Nanobody variants against a bacterial DUF7587 protein

The target is a bacterial DUF7587 domain-containing protein. Its binding site is formed mainly by helices and loops, and mixes aromatic side chains with charged and polar ones. All structures and binding effects here are computed rather than measured, and could be mistaken.

Target sequence: MIALEGGNPTIYGYVFNSNIELDILGLIIVYRSLNGKQEEQALNNTSIQPKNSSANYSIQEHIDNGNLETQYISTTKRQEIAERYASPNPKRGKTESSTIIEIDTDKLNPKKVCDVSNGINPETGVPLNNPARKWARKDSEVLIHGDIPNDAYKIHKKGGNH

Starting nanobody: QVQLVESGGGVVQPGRSLRLSCAASGFTVRHSITGWYRQAPGKQRELVARIEAGSDTTNYADSVKGRFTISRDNSKNTMYLQMNSLKPEDTAVYYCAAIHTRFDGDEYYYWGQGTQVTVSS

Predicted starting complex, target first:
């Protein structure tokens, strides 16, 4: 805390170093429900890989169509959204919950973290076209470009077998 | 804007053939799970045939195996259902569908308007 001058109780923005200071960036944890290959990677404590690390799709393309094998990994700021994606889904024959990891984005290259949760492409500053804009906002989505190294994630909730 | 427009339905006699077409816009059919569904009056919509994203892998309902063939023409962004040896029980409204996934999990369906197929003597 920078000392107040002359007994003036001027409050300034340097209170970040107080005992009770909250790191505003402490909301940088994101969550992901893993697919089967990524679950193996997490259990082996290796990097979590996108479906195709050498691909060159746009952010718009990735969000519009999750069938694409892109260089991005979708994550969410909200744990309950990851839990929804991890839950069993009878329509598709999913009988088991998926493993959820939490990812500390402070341990990633910030140029590889693409926060699209406001529906805006962070590389261009331009809103995404729908449906990607709506979905990114609804899911509080953050994209990771490339691998997530093993020191940046940990298992938050392990999936199950039936 | 994703759009799917079916065509090719009609009234035919049993044993005859029809070819349904589904013209797509606003997405690339090769990059989507795509398929044909049908709904007879008073029944739930059911899968007829499905083709996976990025591959030629197909799946058919048991009731149509060997008689129906799903295909796509990526240059025309169009998918097809060739229906041979039609039976009265094939009578239904046929819908094409595109299926996109989110987070490797949830499926989001886009539907066409449907085309009527009636097989009767």
């Amino acid at each position: 805390m920078i000392a107040l001058e002359g007994g003036n109780p001027t409050i300034y923005g340097y209170v970040f170093n107080s005992n009770i200071e909250l790191d505003i960036l402490g909301l940088i944890i994101v969550y992901r429900s893993l697919n089967g290959k990524q679950e193996e990677q997490a259990l082996n404590n290796t990097s979590i890989q996108p479906k195709n690390s050498s691909a060159n799709y746009s952010i718009q393309e990735h969000i519009d169509n999750g069938n694409l094998e892109t260089q991005y990994i979708s994550t969410t700021k909200r744990q309950e959204i990851a839990e929804r994606y991890a839950s069993p889904n009878p329509k598709r024959g999913k009988t088991e919950s998926s493993t959820i990891i939490e990812i500390d984005t402070d341990k990633l290259n910030p140029k590889k973290v693409c926060d699209v949760s406001n529906g805006i492409n962070p590389e261009t500053g331009v809103p995404l076209n729908n449906p990607a804009r709506k979905w990114a906002r609804k899911d509080s989505e953050v994209l990771i470009h490339g691998d997530i190294p093993n020191d940046a994630y940990k298992i938050h909730k392990k999936g199950g077998n039936h | 804007q994703v759009q799917l427009v079916e065509s090719g339905g009609g009234v035919v006699q049993p044993g005859r053939s029809l070819r349904l077409s589904c013209a797509a816009s606003g997405f690339t059919v090769r990059h989507s799970i795509t398929g044909w569904y049908r709904q007879a009056p008073g029944k739930q919509r059911e899968l007829v045939a499905r083709i996976e994203a990025g591959s030629d892998t197909t799946n058919y309902a048991d009731s149509v195996k060997g008689r129906f063939t799903i295909s796509r023409d990526n240059s025309k962004n169009t998918m097809y259902l060739q229906m041979n040896s039609l039976k009265p029980e094939d009578t239904a409204v046929y819908y094409c569908a595109a299926i996109h996934t989110r987070f490797d999990g949830d499926e989001y369906y886009y539907w066409g308007q449907g085309t009527q197929v009636t097989v009767s003597s």

Numbering runs sequentially along each chain, not by an antibody scheme. Each variant is made from, and compared with, the current lead, initially the starting nanobody.

Problem: Is predicted binding preserved, improved or reduced following Thr101Val and Tyr108Glu in the binder's CDR3 loop?

Solution: Reduced. In the lead, Thr101 hydrogen-bonds to target Gly66 and Asn67, and Tyr108 rests against target Trp135. Valine lacks threonine's hydroxyl and glutamate has no ring, so either loss could matter, but the variant yields no reliable complex to inspect.

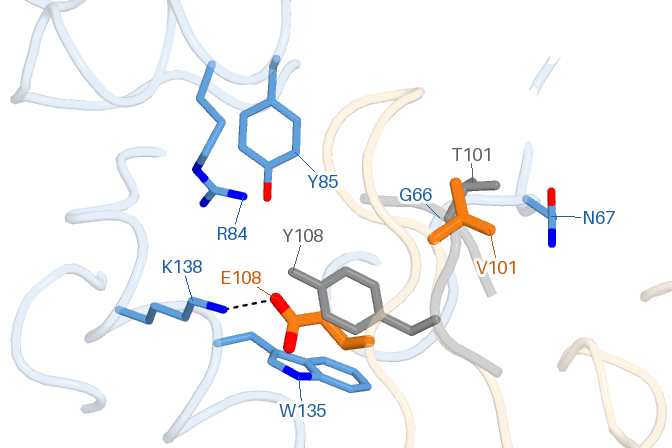
Thr101Val and Tyr108Glu near target Gly66, Asn67 and Trp135, with old side chains gray, new ones orange and target residues blue. The close-ups each come from a single predicted structure, whose polar contacts are dashed; only those that persist from model to model count as bonds in the text.

Problem: Are His100Met, Arg102Glu and Gly105Trp in CDR3 expected to increase affinity?

Solution: No; a decrease is expected. The lead's His100 hydrogen-bonds to the backbone of target Asp64, Gly105 bonds through its own backbone to target Arg92, and Arg102 forms salt bridges with target Asp139 and Glu141. Glutamate could be repelled by those acids, though the new pose is uncertain and no substitution is isolated.

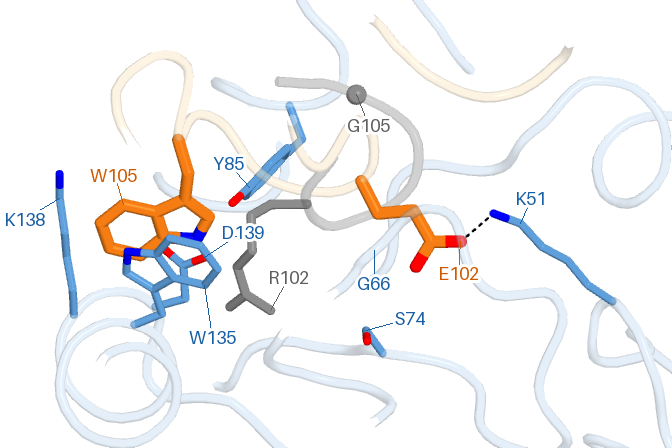
Arg102Glu and Gly105Trp near target Tyr85, Trp135 and Asp139.

Problem: Is the CDR3 variant with Ile99Leu, Tyr108Ile and Tyr110Arg likely to gain or lose affinity?

Solution: It is predicted to lose affinity. Ile99 only grazes target Asn67, whereas both tyrosines lie against target Trp135. Removing their rings plausibly costs aromatic packing, although the replacements cannot be placed reliably.

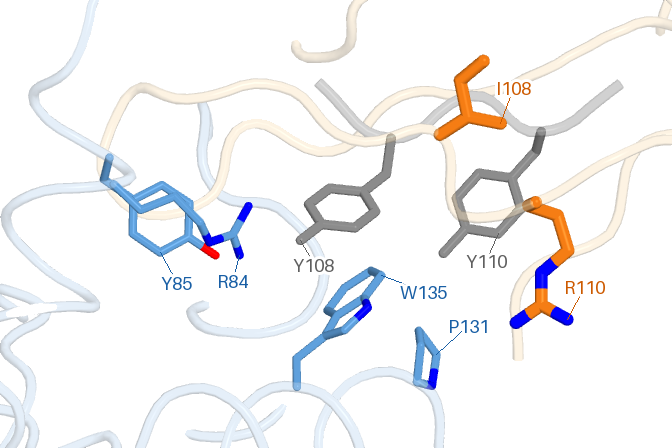
Tyr108Ile and Tyr110Arg near target Pro131 and Trp135.

Problem: Does combining Arg102Tyr, Gly105Tyr and Tyr108Glu raise predicted binding?

Solution: It doesn't; it lowers it. Tyrosine cannot supply the charge that pairs Arg102 with target Asp139 and Glu141. The variant also adds bulk near target Arg92 and removes a ring from beside target Trp135. Without a dependable structure, any of these could be responsible.

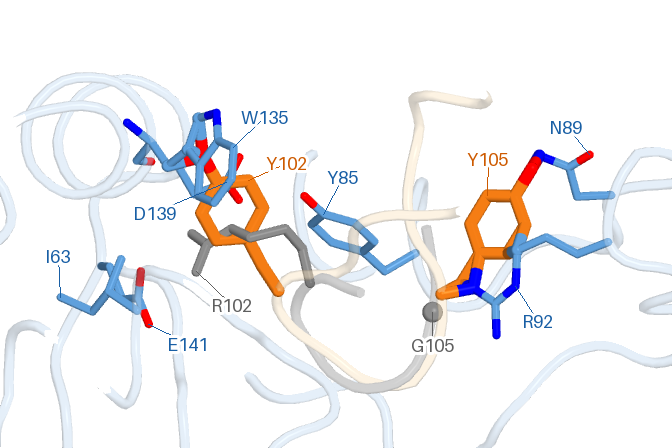
Arg102Tyr and Gly105Tyr near target Arg92, Asp139 and Glu141.

Problem: Is modelled binding preserved, improved or reduced following Thr101Ser?

Solution: Preserved, and the lead is unchanged. Serine keeps the backbone hydrogen bond to target Gly66 and still touches target Asn67, but no longer bonds to it. Elsewhere, Tyr108 leaves target Trp135, while His31 and Ala53 gain contact with target Glu61 and Leu68, respectively. The lost bonds appear dispensable or compensated.

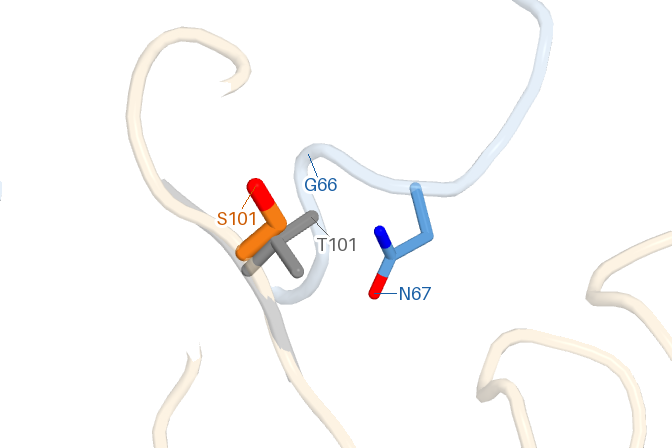
Thr101Ser beside target Gly66 and Asn67.

Problem: Is Tyr108Pro expected to increase affinity?

Solution: No; a decrease is expected. Proline removes the aromatic ring that meets target Trp135 and also constrains the backbone, which may distort CDR3. No trustworthy pose emerges to distinguish these explanations.

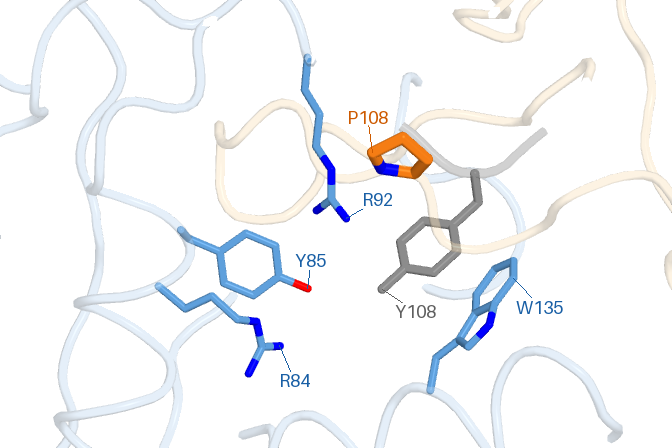
Tyr108Pro near target Tyr85 and Trp135.

Problem: Is the variant with Arg102Trp, Tyr108Val and Tyr110Ile likely to gain or lose affinity?

Solution: A loss is predicted. All the original residues touch target Trp135, and Arg102 also pairs with the nearby target acids. The variant's placement is unresolved, but hydrophobicity alone seems a poor replacement for this mix of charge and shape.

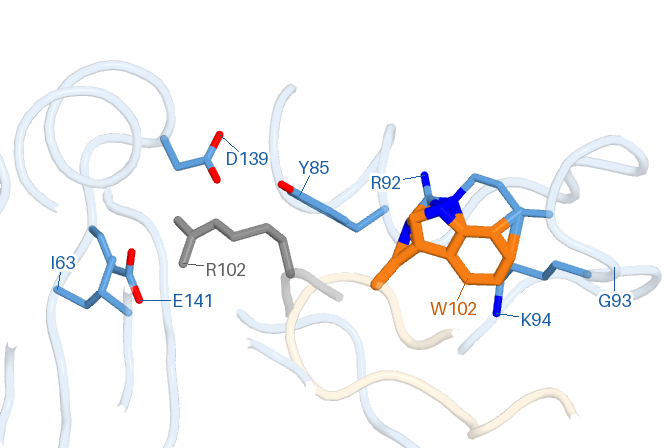
Arg102Trp near target Tyr85, Asp139 and Glu141.

Problem: Does Asp104Gly in CDR3 raise computed binding?

Solution: It doesn't; it lowers it. The lead's Asp104 forms salt bridges with target Arg32 and Lys51 and hydrogen-bonds to target Asn35. Glycine removes the carboxylate and may loosen the loop, either of which could explain why no convincing complex is modelled.

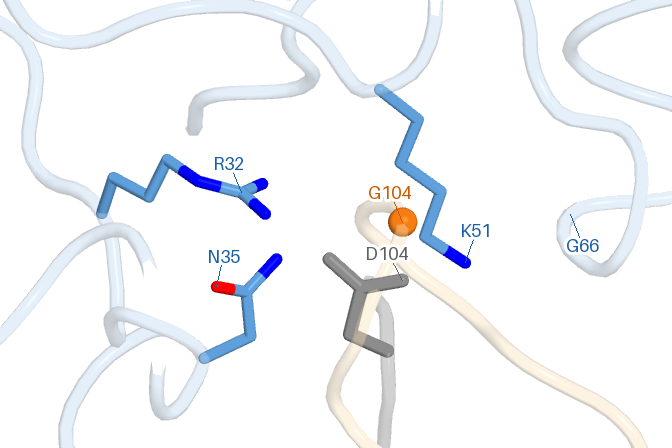
Asp104Gly near target Arg32, Asn35 and Lys51.

Problem: Is predicted binding preserved, improved or reduced following His100Phe?

Solution: Greatly improved, and this variant becomes the current lead. Histidine bonds to the backbone of target Asp64 and touches target Asn65; phenylalanine instead nestles against target Asp64, Pro131 and Trp135. A nonpolar ring probably suits the proline and tryptophan surfaces better. The whole binder shifts, bringing His31 in CDR1 to target Tyr57 and Glu61, while Ile33 and Ala53 lose their packing against target Asn67.

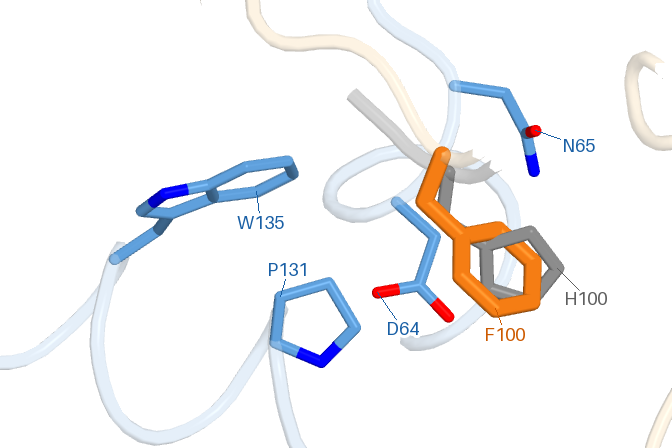
His100Phe near target Asp64, Pro131 and Trp135, with the old binder laid onto the new pose.

Problem: Are Ile33Leu in CDR1 and Phe103His and Gly105Asp in CDR3 expected to increase affinity?

Solution: No; little change is expected, and the lead stays. Either residue at position 33 merely brushes target Asn65. His103 keeps a ring against target Tyr85 and trades a backbone bond to target Arg92 for packing. Asp105 finds no steady partner, but glycine had little contact to lose. These positions appear fairly tolerant.

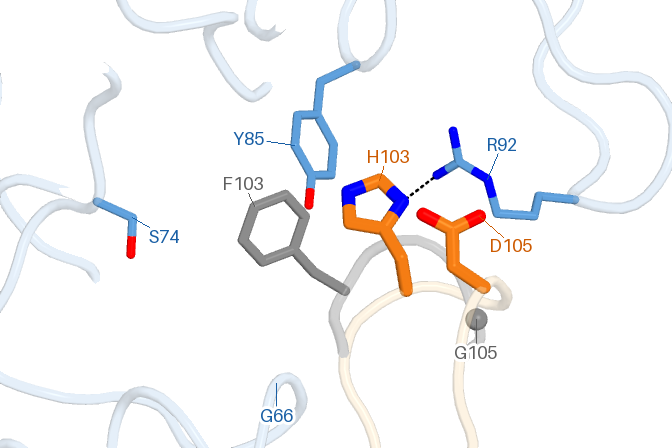
Phe103His and Gly105Asp near target Tyr85 and Arg92.

Problem: Is the variant with His31Ile, Thr101Leu and Arg102Lys likely to gain or lose affinity?

Solution: It is expected to lose affinity. Ile31 adds contact with target Leu68 but gives up the hydrogen bond to target Glu61. Leu101 retains the backbone bonds to target Asp64 and Gly66. Lys102 still pairs with target Asp139 and bonds to target Tyr85, but loses target Glu141 and sits near the like charge of target Arg84. Arginine's broad tip may span the acids better, though its share of the effect is unknown.

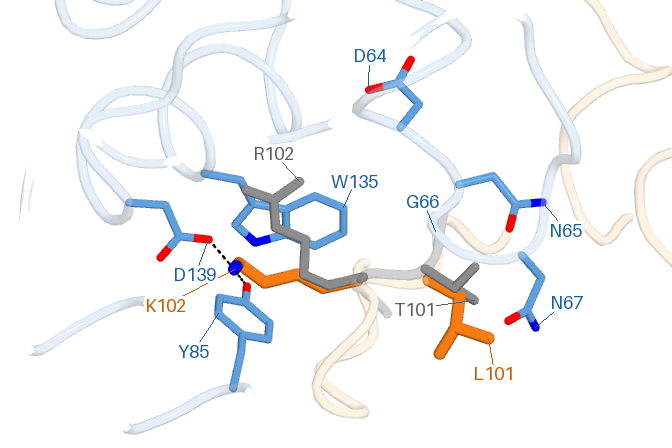
Arg102Lys and Thr101Leu near target Asp64, Gly66, Tyr85 and Asp139.

Problem: Does pairing Gly54Met in CDR2 with Arg102Trp raise predicted binding?

Solution: It doesn't; it lowers it sharply. Gly54 scarcely reaches target Leu68, whereas Arg102 holds the salt bridges to target Asp139 and Glu141. Losing those is a plausible cause, but methionine may contribute, and the variant has no credible pose.

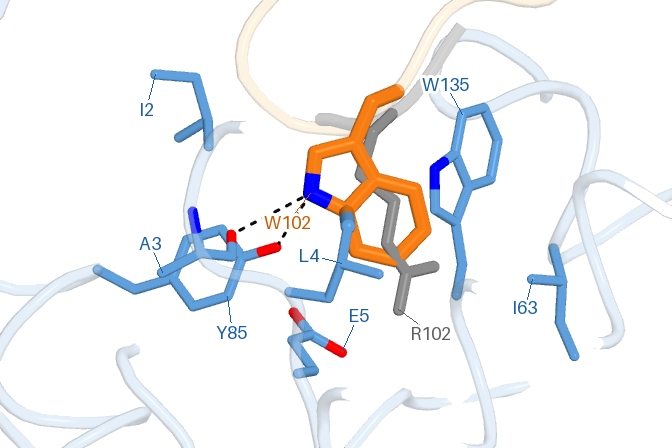
Arg102Trp near target Ile63, Tyr85 and Trp135.

Problem: Is computed binding preserved, improved or reduced following His31Thr and Tyr108Glu?

Solution: Improved, and both enter the current lead. The smaller Thr31 keeps histidine's hydrogen bonds to target Glu61 and Asn65 and its packing against target Tyr57, and adds target Leu68. Glu108 exchanges packing against target Pro131 and Trp135 for a salt bridge with target Lys134. Elsewhere, the backbones of Gln1 and Gly26 bond to target Asn129, while Ser32, Phe103 and Tyr110 lose hydrogen bonds.

Neither substitution can be credited alone. Tyr108Glu also appears in earlier variants with weaker predicted binding, so its value may depend on its companions or on the pose adopted with Phe100.

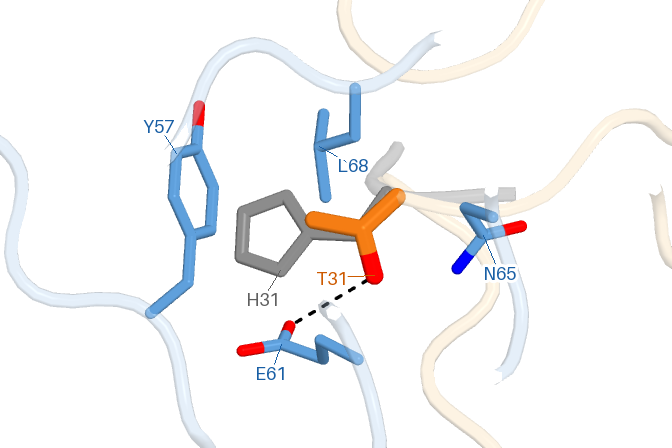
His31Thr among target Tyr57, Glu61, Asn65 and Leu68.

Problem: Are Thr31Leu, Ser32Asn and Phe100Met expected to increase affinity?

Solution: No; a large decrease is expected. Leucine has no hydroxyl to offer target Glu61, and methionine lacks the flat ring that meets target Pro131 and Trp135. Ser32 has only marginal contact with target Asn65. The new complex is too uncertain to show which change matters most.

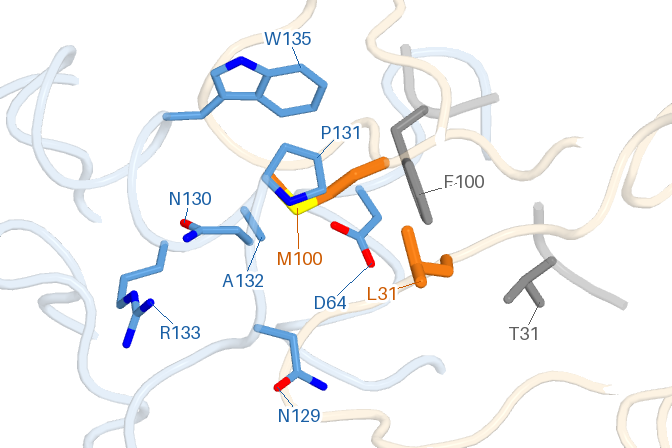
Thr31Leu and Phe100Met laid onto the earlier design's pose, with target Asp64, Pro131 and Trp135.

Problem: Is the variant with Gly26Tyr and Thr28Ser in CDR1 and Gly54Asp in CDR2 likely to gain or lose affinity?

Solution: A gain is predicted, and it becomes the current lead. Asp54 touches and hydrogen-bonds to target Tyr57, where glycine offered no side chain. Tyr26 keeps the backbone bond to target Asn129, although Gln1 loses its own, and Ser28 largely lets go of target Glu61. The aspartate contact is an appealing explanation, but is not tested alone.

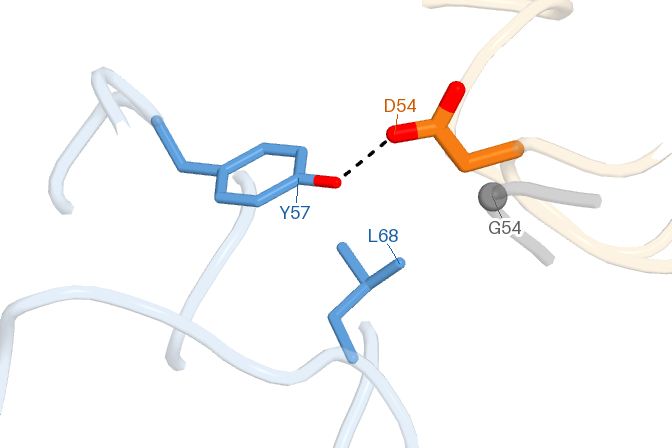
Gly54Asp beside target Tyr57 and Leu68.

Problem: Does Phe100Thr raise modelled binding?

Solution: It doesn't; it lowers it greatly. Threonine loses the packing against target Asp64, Pro131 and Trp135 and only skims target Asn67. The binder shifts, and Tyr26 loses its bond to target Asn129. As the sole substitution, this suggests that a small polar side chain cannot fill the space the ring occupies.

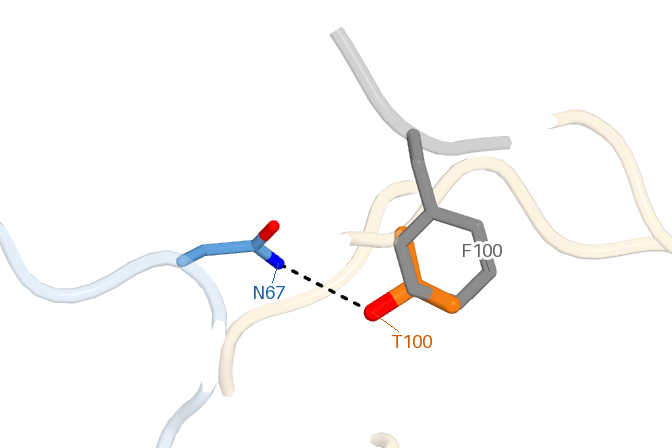
Phe100Thr near target Asn67, with the old binder laid onto the new pose.

Problem: Is predicted binding preserved, improved or reduced following Thr31Ser, Ser32Val and Gly105Tyr?

Solution: Preserved, so the lead stands. Ser31 loses contact with target Tyr57 and the hydrogen bond to target Glu61, which Ser28 now supplies. Val32 meets target Asp64, and the Tyr105 backbone bonds to target Arg92. Gains and losses may roughly cancel.

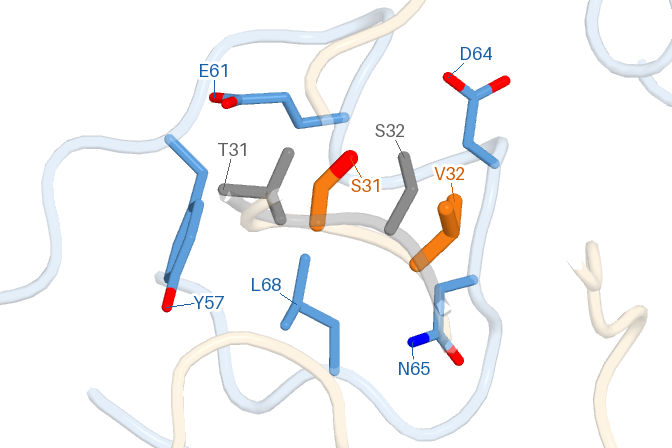
Thr31Ser and Ser32Val near target Tyr57, Glu61 and Asp64.

Problem: Are Asp54Gly and Thr101Glu expected to increase affinity?

Solution: No; a decrease is expected. Gly54 gives up the hydrogen bond and packing with target Tyr57. Glu101 keeps the backbone bonds to target Asp64 and Gly66 and adds a hydrogen bond to target Asn67. This fits a useful role for Asp54, though placing an acid near target Asp64 may also carry a cost.

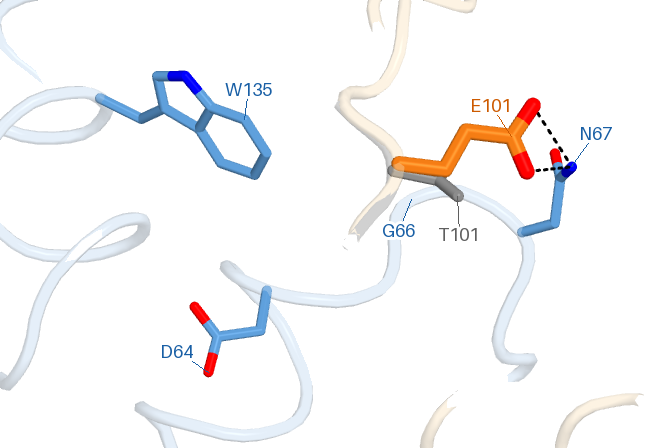
Thr101Glu near target Asp64, Gly66 and Asn67.

The best design overall carries Gly26Tyr, Thr28Ser, His31Thr, Gly54Asp, His100Phe and Tyr108Glu. It is predicted to bind far better than the start, with a confidently modelled interface.

Final sequence: QVQLVESGGGVVQPGRSLRLSCAASYFSVRTSITGWYRQAPGKQRELVARIEADSDTTNYADSVKGRFTISRDNSKNTMYLQMNSLKPEDTAVYYCAAIFTRFDGDEEYYWGQGTQVTVSS

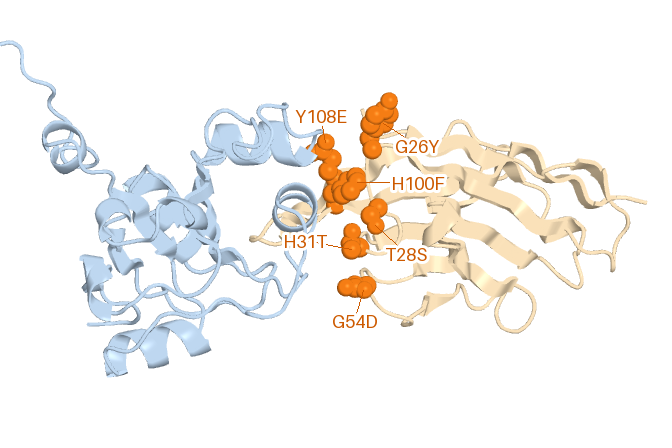
The whole final complex, with the target pale blue, the binder pale orange and side chains that differ from the start as orange spheres.

The predictions most clearly favor phenylalanine at binder position 100, against target Pro131 and Trp135. They also favor arginine at 102, spanning target Asp139 and Glu141: every variant replacing it fares worse, though each has other substitutions. Position 101 bonds through its backbone and accepts threonine or serine. Rings at 103 and 110 supply further packing, and with Phe100 present, glutamate at 108 can pair with target Lys134.

Outside CDR3, the favored design has threonine at 31 for target Glu61, aspartate at 54 for target Tyr57 and a backbone bond from 26 to target Asn129, all supported only by combined substitutions. The predictions argue against a small polar residue at 100, against acidic or aromatic residues at 102 and, at least in the starting pose, against glycine at 104 or proline at 108.